Target, deoxyuridine 5'-triphosphate nucleotidohydrolase (dUTPase): MSEENLELKVEKLSADAILPTRGTEQSVGLDLYSNVEATIKPHDRTAIETGIAVAIPRGYYGRVASRSGLSLKFGLEVGAGVIDPDYRGPLVVILYNHSNIEYKVTKGSRIAQLICEKCALPAIVEVAAGSFKSEKDLQTERGTKGFGSTGV

Starting 90-residue minibinder: GDDDDEEILEELLAVLEGDDDDDIPDAQLESIFEQLMKLARRRRRRDDSEDDMRELRSIRRDHRRNRRNGRPTSSTIRELTRFLRRLLSQ

This is the structural model for those sequences.
Amino acid sequence: MSEENLELKVEKLSADAILPTRGTEQSVGLDLYSNVEATIKPHDRTAIETGIAVAIPRGYYGRVASRSGLSLKFGLEVGAGVIDPDYRGPLVVILYNHSNIEYKVTKGSRIAQLICEKCALPAIVEVAAGSFKSEKDLQTERGTKGFGSTGV
Amino acid sequence: GDDDDEEILEELLAVLEGDDDDDIPDAQLESIFEQLMKLARRRRRRDDSEDDMRELRSIRRDHRRNRRNGRPTSSTIRELTRFLRRLLSQ
């Protein structure tokens, strides 16, 4: 599958959920919309349901990122926000409010953005204690063993 | 306390002074009105506190009329900005 033809498959979990949208053709992020009313108290956080689930393409993960306007004006920041490519559950946005002003989330408002980012999934290879102190020598035996059977 | 209130007023002013007036949805403006009214009520030990409450209610009433008539919020934001600047200068 070429990178030019990547798809983000999206399921609405409620009939009135709004699909992610791209602000312009060159926008990196897809706008995410709230499916609920909520109030984020000053110096607190709230989980906001989007009413959708997504299938992030293989080779990527989904990053839920802050909207710059909300961050600058209202002190909102997205917490956590790693969406694994095999996750099919509800997409939830955690919003922190770092300001002294409560923020009112309205149903259908844009609360965050979703970015599909390329990522590697490396195998984990343990080295012996002390290995990094003596690493400049040929301690690569572990590296050649790190990938189990790549033919599998 | 008075330091906490001034910080809230300064943050509200910064929100309103943004160049993009269309980014403040109606529900957020109503929340701002409620927060300002709570602050004004808490500060009623001053001579002009009743005038502040009266002004806030008038701005809110005009905002609700503008919303019903489909008018933009820019006049509401200007009035609130002027009100906040006056409070912060006291």

The site included target Arg67, a helical patch at Leu72 to Phe74, and the stretch from Ser99 to Lys104. The binder initially met it with helix 1 against target Asn100, Ile101, Lys73 and Phe74, and helix 2 against Phe74 and Glu102 to Lys104. Below, residues numbered 40 or lower belong to the binder, and higher ones to the target.

All structures and binding effects here are a model's plausible guesses, not measurements. Each mutant was built from and compared with the baseline, the best design up to that point.

## Mutant 1

Glu7 to Asp, Asp20 to Glu and Gln28 to Thr together underperformed in silico. The model could not place this mutant reliably. Glu7 had hydrogen-bonded to target Asn100, and Gln28 to the backbone of Glu102 and Lys104, so shorter side chains may have fallen out of reach.

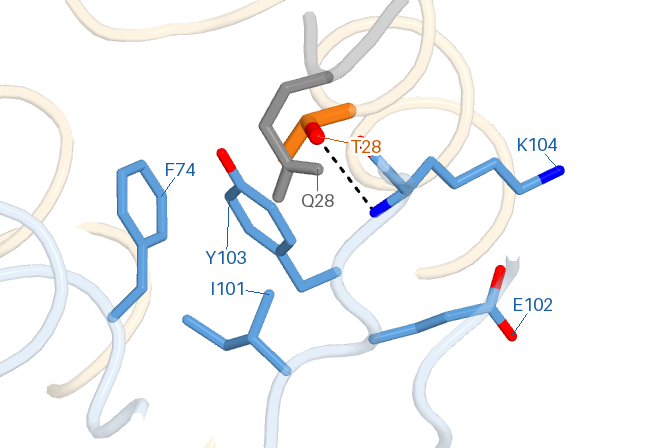
Gln28 to Thr near target Phe74 and Ile101 to Lys104, with the old side chain gray, the new one orange and the target blue. Here and below, any dashes link polar atoms that lie close in one sampled model; a bond that most other predictions lack is treated as absent in the text.

## Mutant 2

Ile8 to His, Glu11 to Ser, Val15 to Phe and Gln35 to Asn were predicted to diminish binding sharply. No dependable pose emerged. Shortening residues 11 and 35 could have broken their hydrogen bonds to target Asn100 and Glu102, while Phe15 may have crowded Lys73 and Phe74.

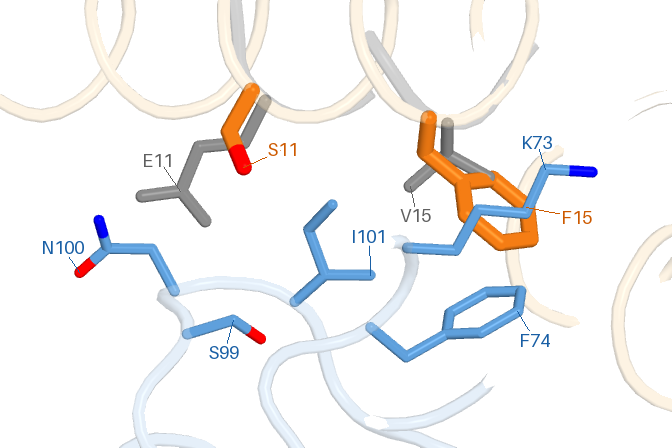
Glu11 to Ser and Val15 to Phe, overlaid near target Lys73, Phe74 and Asn100.

## Mutant 3

Asp22 to Glu made little difference in silico and was not kept. The longer loop residue formed a salt bridge with target Arg67 and a backbone hydrogen bond to Lys73. Meanwhile Glu11 traded packing on Ile101 for Ser99.

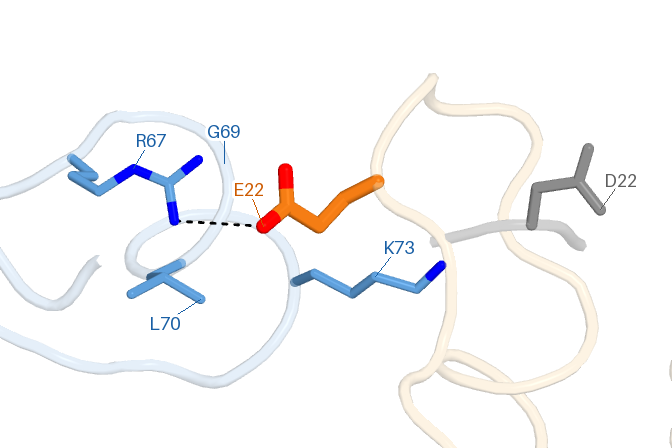
Asp22 to Glu near target Arg67 and Lys73.

## Mutant 4

Val15 to Ala was predicted to boost binding and became the baseline. Alanine still packed against target Lys73 and Phe74, while binder Ile24 gained contact with Phe74 and the Asp22 backbone bonded to Lys73. The smaller side chain probably let the neighboring loop settle closer.

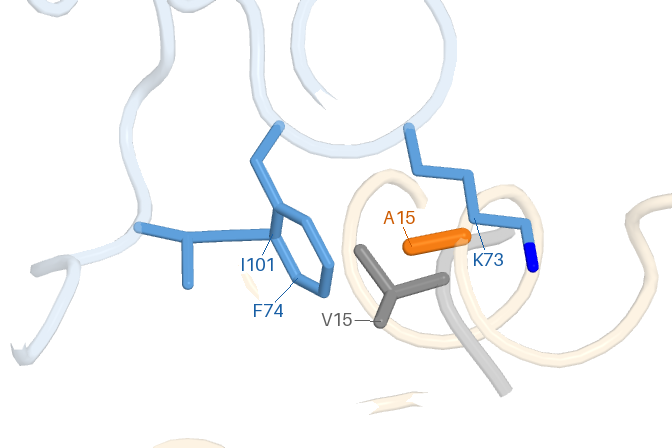
Val15 to Ala beside target Lys73, Phe74 and Ile101.

## Mutant 5

Asp4 to Tyr, Ile8 to Thr, Glu11 to Gln and Asp22 to Glu outperformed the baseline in silico, and all were carried forward. Where Ile8 had grazed target Asn100, Thr8 packed against it and hydrogen-bonded, a good use of a small hydroxyl side chain beside an amide. Gln11 kept the bond to the Asn100 backbone, lost the side-chain bond, and added packing on Ser99. Glu22 reached Arg67, and Tyr4 had no stable contact. The gain cannot be assigned to one substitution.

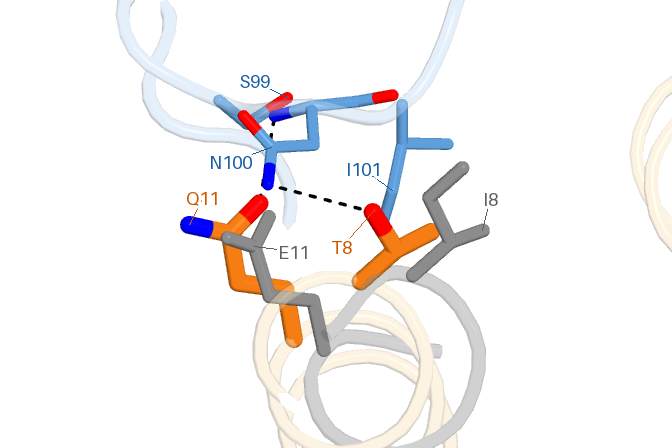
Glu11 to Gln and Ile8 to Thr beside target Ser99, Asn100 and Ile101.

## Mutant 6

With Ala15 to Glu, Glu22 to Ile, Ile24 to Leu and Ala27 to Asn, the design badly underperformed in silico. Its pose was uncertain. Plausible costs were a charge pressed against target Phe74 and the removal of the acid that paired with Arg67.

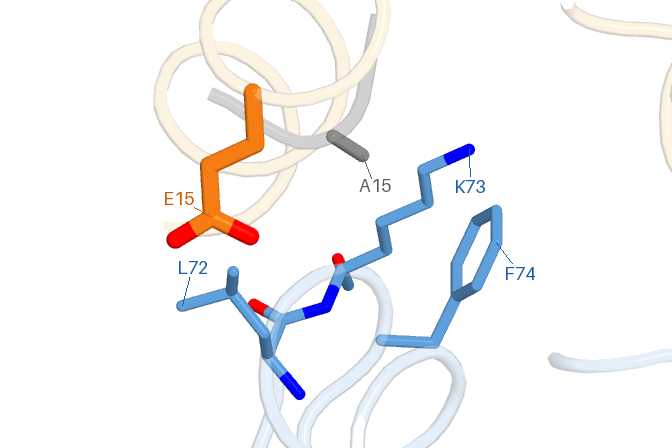
Ala15 to Glu, overlaid near target Leu72, Lys73 and Phe74.

## Mutant 7

Ser31 to Val left predicted binding about level, so the baseline stayed. Valine packed against target Glu102, which serine by then only brushed. Binder Gln35 gave up its own packing there and gained a hydrogen bond to the Asn100 backbone, apparently an even exchange.

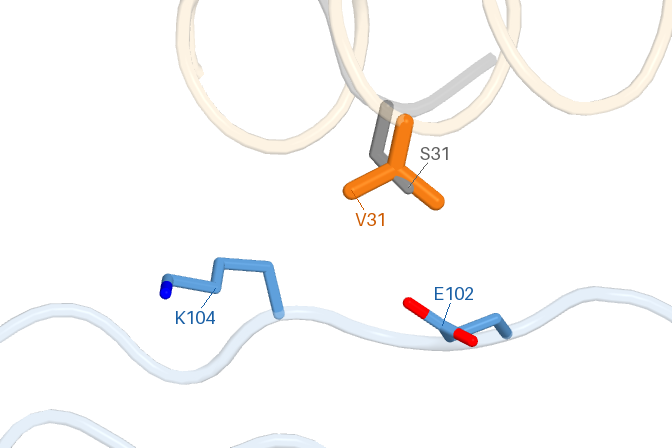
Ser31 to Val near target Glu102 and Lys104.

## Mutant 8

Gly18 to Ala, Ser31 to Val and Ala40 to Ile were predicted to boost binding, giving a new baseline. Glycine had hardly reached target Lys73, whereas the added methyl packed on both Leu72 and Lys73. Val31 repeated the exchange seen in mutant 7, and Ile40 made no lasting target contact.

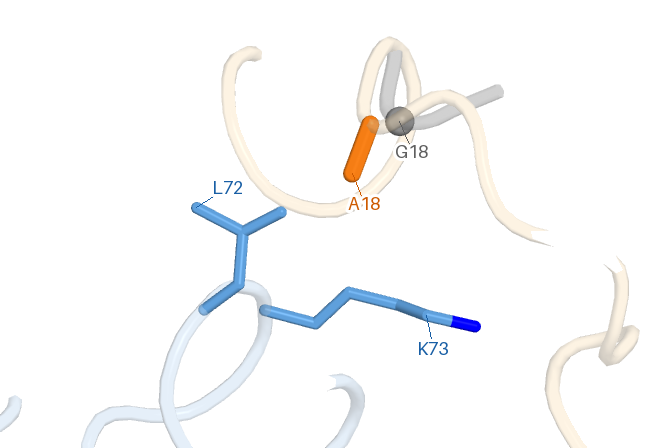
Gly18 to Ala beside target Leu72 and Lys73.

## Mutant 9

Ala15 to Met, Ala18 to Gly and Glu22 to Arg underperformed by a wide margin in silico. Met15 lay against target Phe74 and Ile101 but left Lys73, and Gly18 lost its packing. Arg22 forfeited the backbone bond to Lys73 and salt bridges with Arg67 and Arg110, whose positive charges probably repelled it. Binder Asp20 also lost its salt bridge to Lys73, so the loop had largely let go.

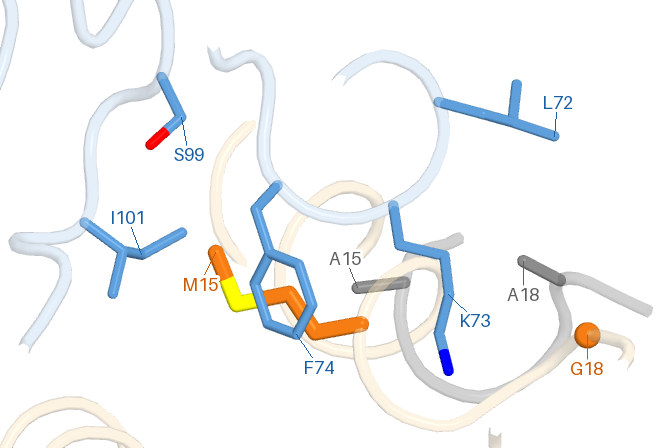
Ala15 to Met and Ala18 to Gly near target Leu72, Lys73, Phe74 and Ile101.

## Mutant 10

Reverting Val31 to Ser was roughly neutral in silico, and valine stayed. Serine packed on target Lys104 instead of Glu102, and binder Gln35 swapped its Asn100 backbone bond for packing on Glu102 again. Position 31 therefore seemed to contribute little to the gain in mutant 8.

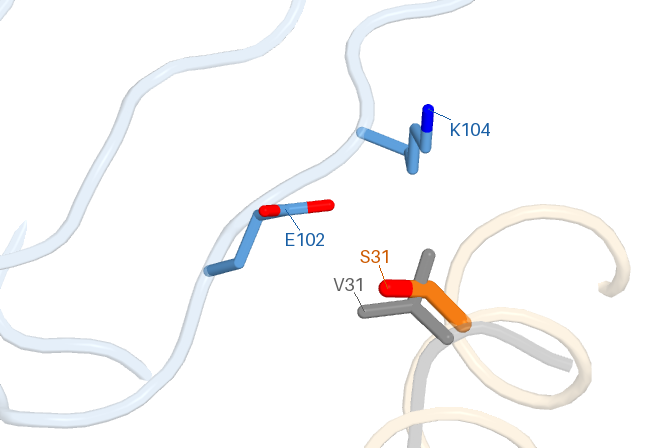
Val31 to Ser near target Glu102 and Lys104.

## Mutant 11

Ala18 to Gly, on its own, was predicted to diminish binding. Packing on target Leu72 and Lys73 shrank to a faint touch on Lys73. This isolated the value of alanine, whose methyl probably covered nonpolar surface and may also have stiffened the loop.

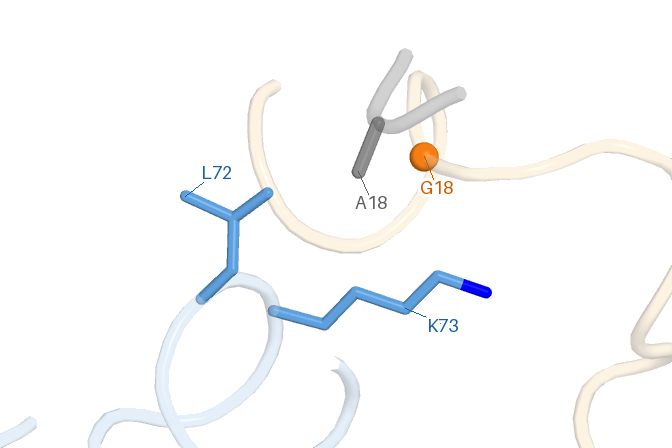
Ala18 to Gly beside target Leu72 and Lys73.

## Mutant 12

Leu39 to Ile outperformed the baseline in silico and replaced it. Neither side chain in this helix 2 position touched the target consistently, so the contacts did not explain the gain.

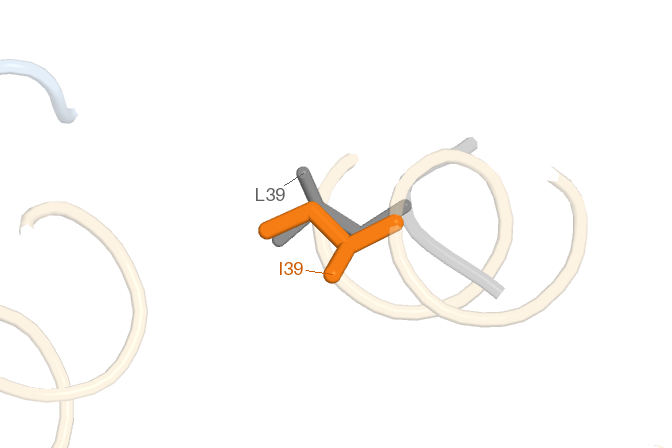
Leu39 to Ile, with no target residue near enough to draw.

## Mutant 13

Ala18 to Gly, Asp20 to Glu, Gln28 to Tyr and Gln35 to Asn were predicted to diminish binding greatly. Residues 18 and 20 both lost hold of target Lys73. Tyr28 packed on Phe74, Ile101 and Tyr103 but lacked glutamine's bonds to the Glu102 and Lys104 backbone. The shorter Asn35 lost its backbone partners too, and binder Glu34 sat near the like-charged Glu102. Aromatic packing apparently could not cover these combined losses.

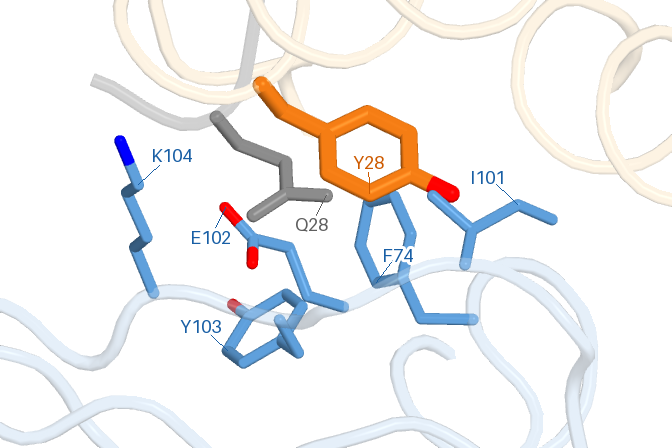
Gln28 to Tyr near target Phe74 and Ile101 to Lys104.

## Mutant 14

Glu7 to Pro underperformed severely in silico. Proline packed on target Asn100 and Ile101, but the Glu7 hydrogen bond to Asn100 vanished, as did the contacts that binder Tyr4 and Thr8 had been making there. Lacking a backbone NH, proline may have distorted helix 1 and unsettled the whole cluster.

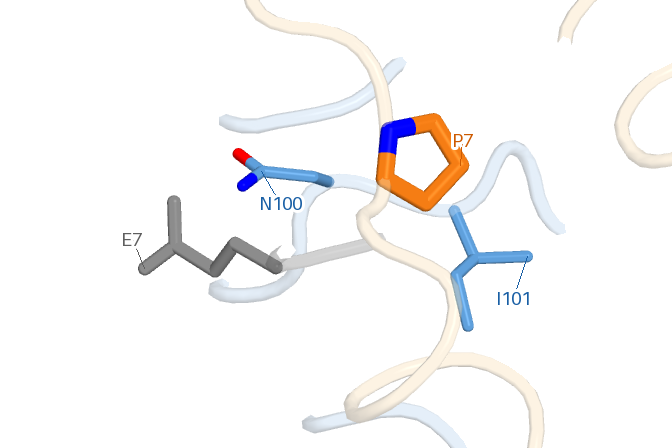
Glu7 to Pro beside target Asn100 and Ile101.

## Mutant 15

Predicted binding diminished with Gln11 to His. Glutamine had lain along target Ser99 to Ile101 and bonded to the Asn100 backbone, while histidine held no stable contact. Binder Ala15 also left Phe74, and Gln35 lost its backbone partners, despite new contacts from Tyr4 and Thr8. The rigid ring probably fitted less well than the flexible amide.

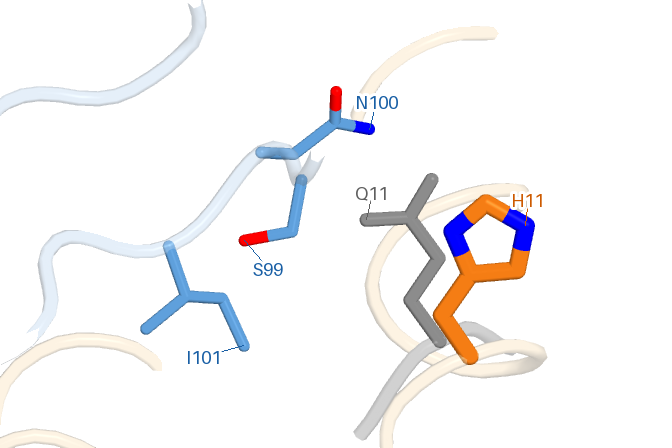
Gln11 to His beside target Ser99, Asn100 and Ile101.

## Mutant 16

Thr8 to Leu, Glu22 to Gln and Ile32 to Phe fared far below the baseline in silico. Leu8 added packing on target Ile101 but could not hydrogen-bond to Asn100, and Gln22 reduced the Arg67 salt bridge to a neutral hydrogen bond. Phe32 packed on Phe74 and Ile101, while binder Gln35 lost its bonds to the target backbone. The added bulk may have displaced helix 2, though no substitution was isolated.

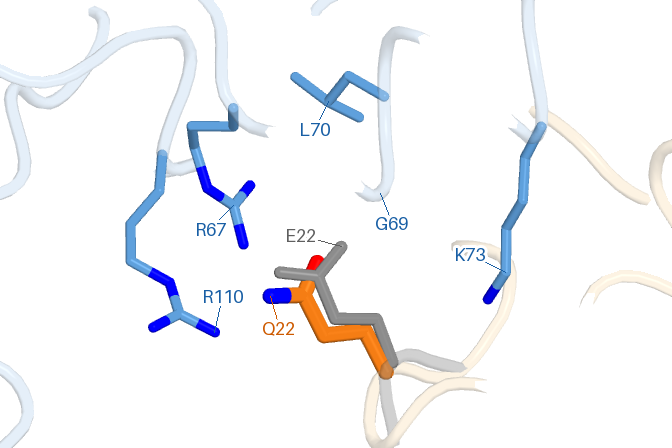
Glu22 to Gln near target Arg67, Lys73 and Arg110.

## Mutant 17

Gln11 to Asn, Gln28 to Leu and Gln35 to Lys were predicted to diminish binding steeply. The model found no trustworthy placement. Each original glutamine had hydrogen-bonded to the target backbone, and a shorter amide, a hydrocarbon and a charged amine were probably poor stand-ins.

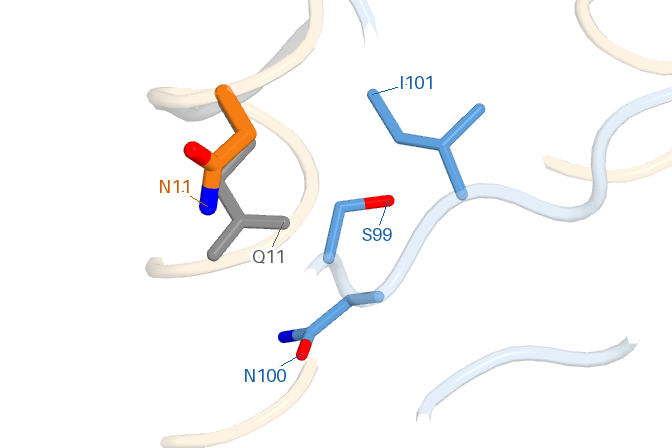
Gln11 to Asn, overlaid near target Ser99, Asn100 and Ile101.

## What the predictions favored

The overall best was mutant 12, which far outperformed the start in silico and had a confidently modelled interface. It carried Tyr4, Thr8, Gln11, Ala15, Ala18, Glu22, Val31, Ile39 and Ile40.

Its sequence: GDDYDEETLEQLLAALEADDDEDIPDAQLEVIFEQLMKIIRRRRRRDDSEDDMRELRSIRRDHRRNRRNGRPTSSTIRELTRFLRRLLSQ

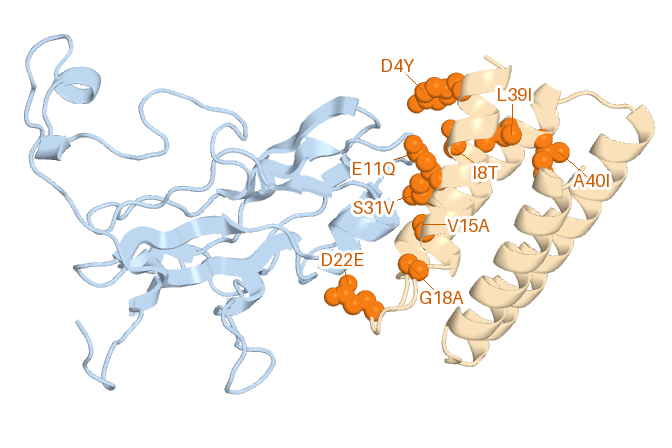
The final complex, with the target pale blue, the binder pale orange and side chains changed from the start as orange spheres.

Along target Ser99 to Lys104, the predictions favored polar side chains of the right reach. Binder Tyr4, Glu7 and Thr8 gathered around Asn100, and Gln11, Gln28 and Gln35 hydrogen-bonded to the target backbone, with Leu12 packed on Ile101. Position 31 accepted serine or valine.

At target Leu72 to Phe74, they favored small nonpolar residues: alanine beat valine at 15 and glycine at 18, while Ile24 covered Phe74. The loop's Asp20 and Glu22 matched target Lys73 and Arg67, although Glu22 alone brought no predicted gain. Isoleucine was preferred at 39 for reasons the interface did not reveal.

The clearest things to avoid were proline at 7, histidine at 11 and glycine at 18. Bulk or charge at 15, loss of the acid at 22, and replacement of Gln28 or Gln35 also looked unfavorable, but were only tested alongside other substitutions.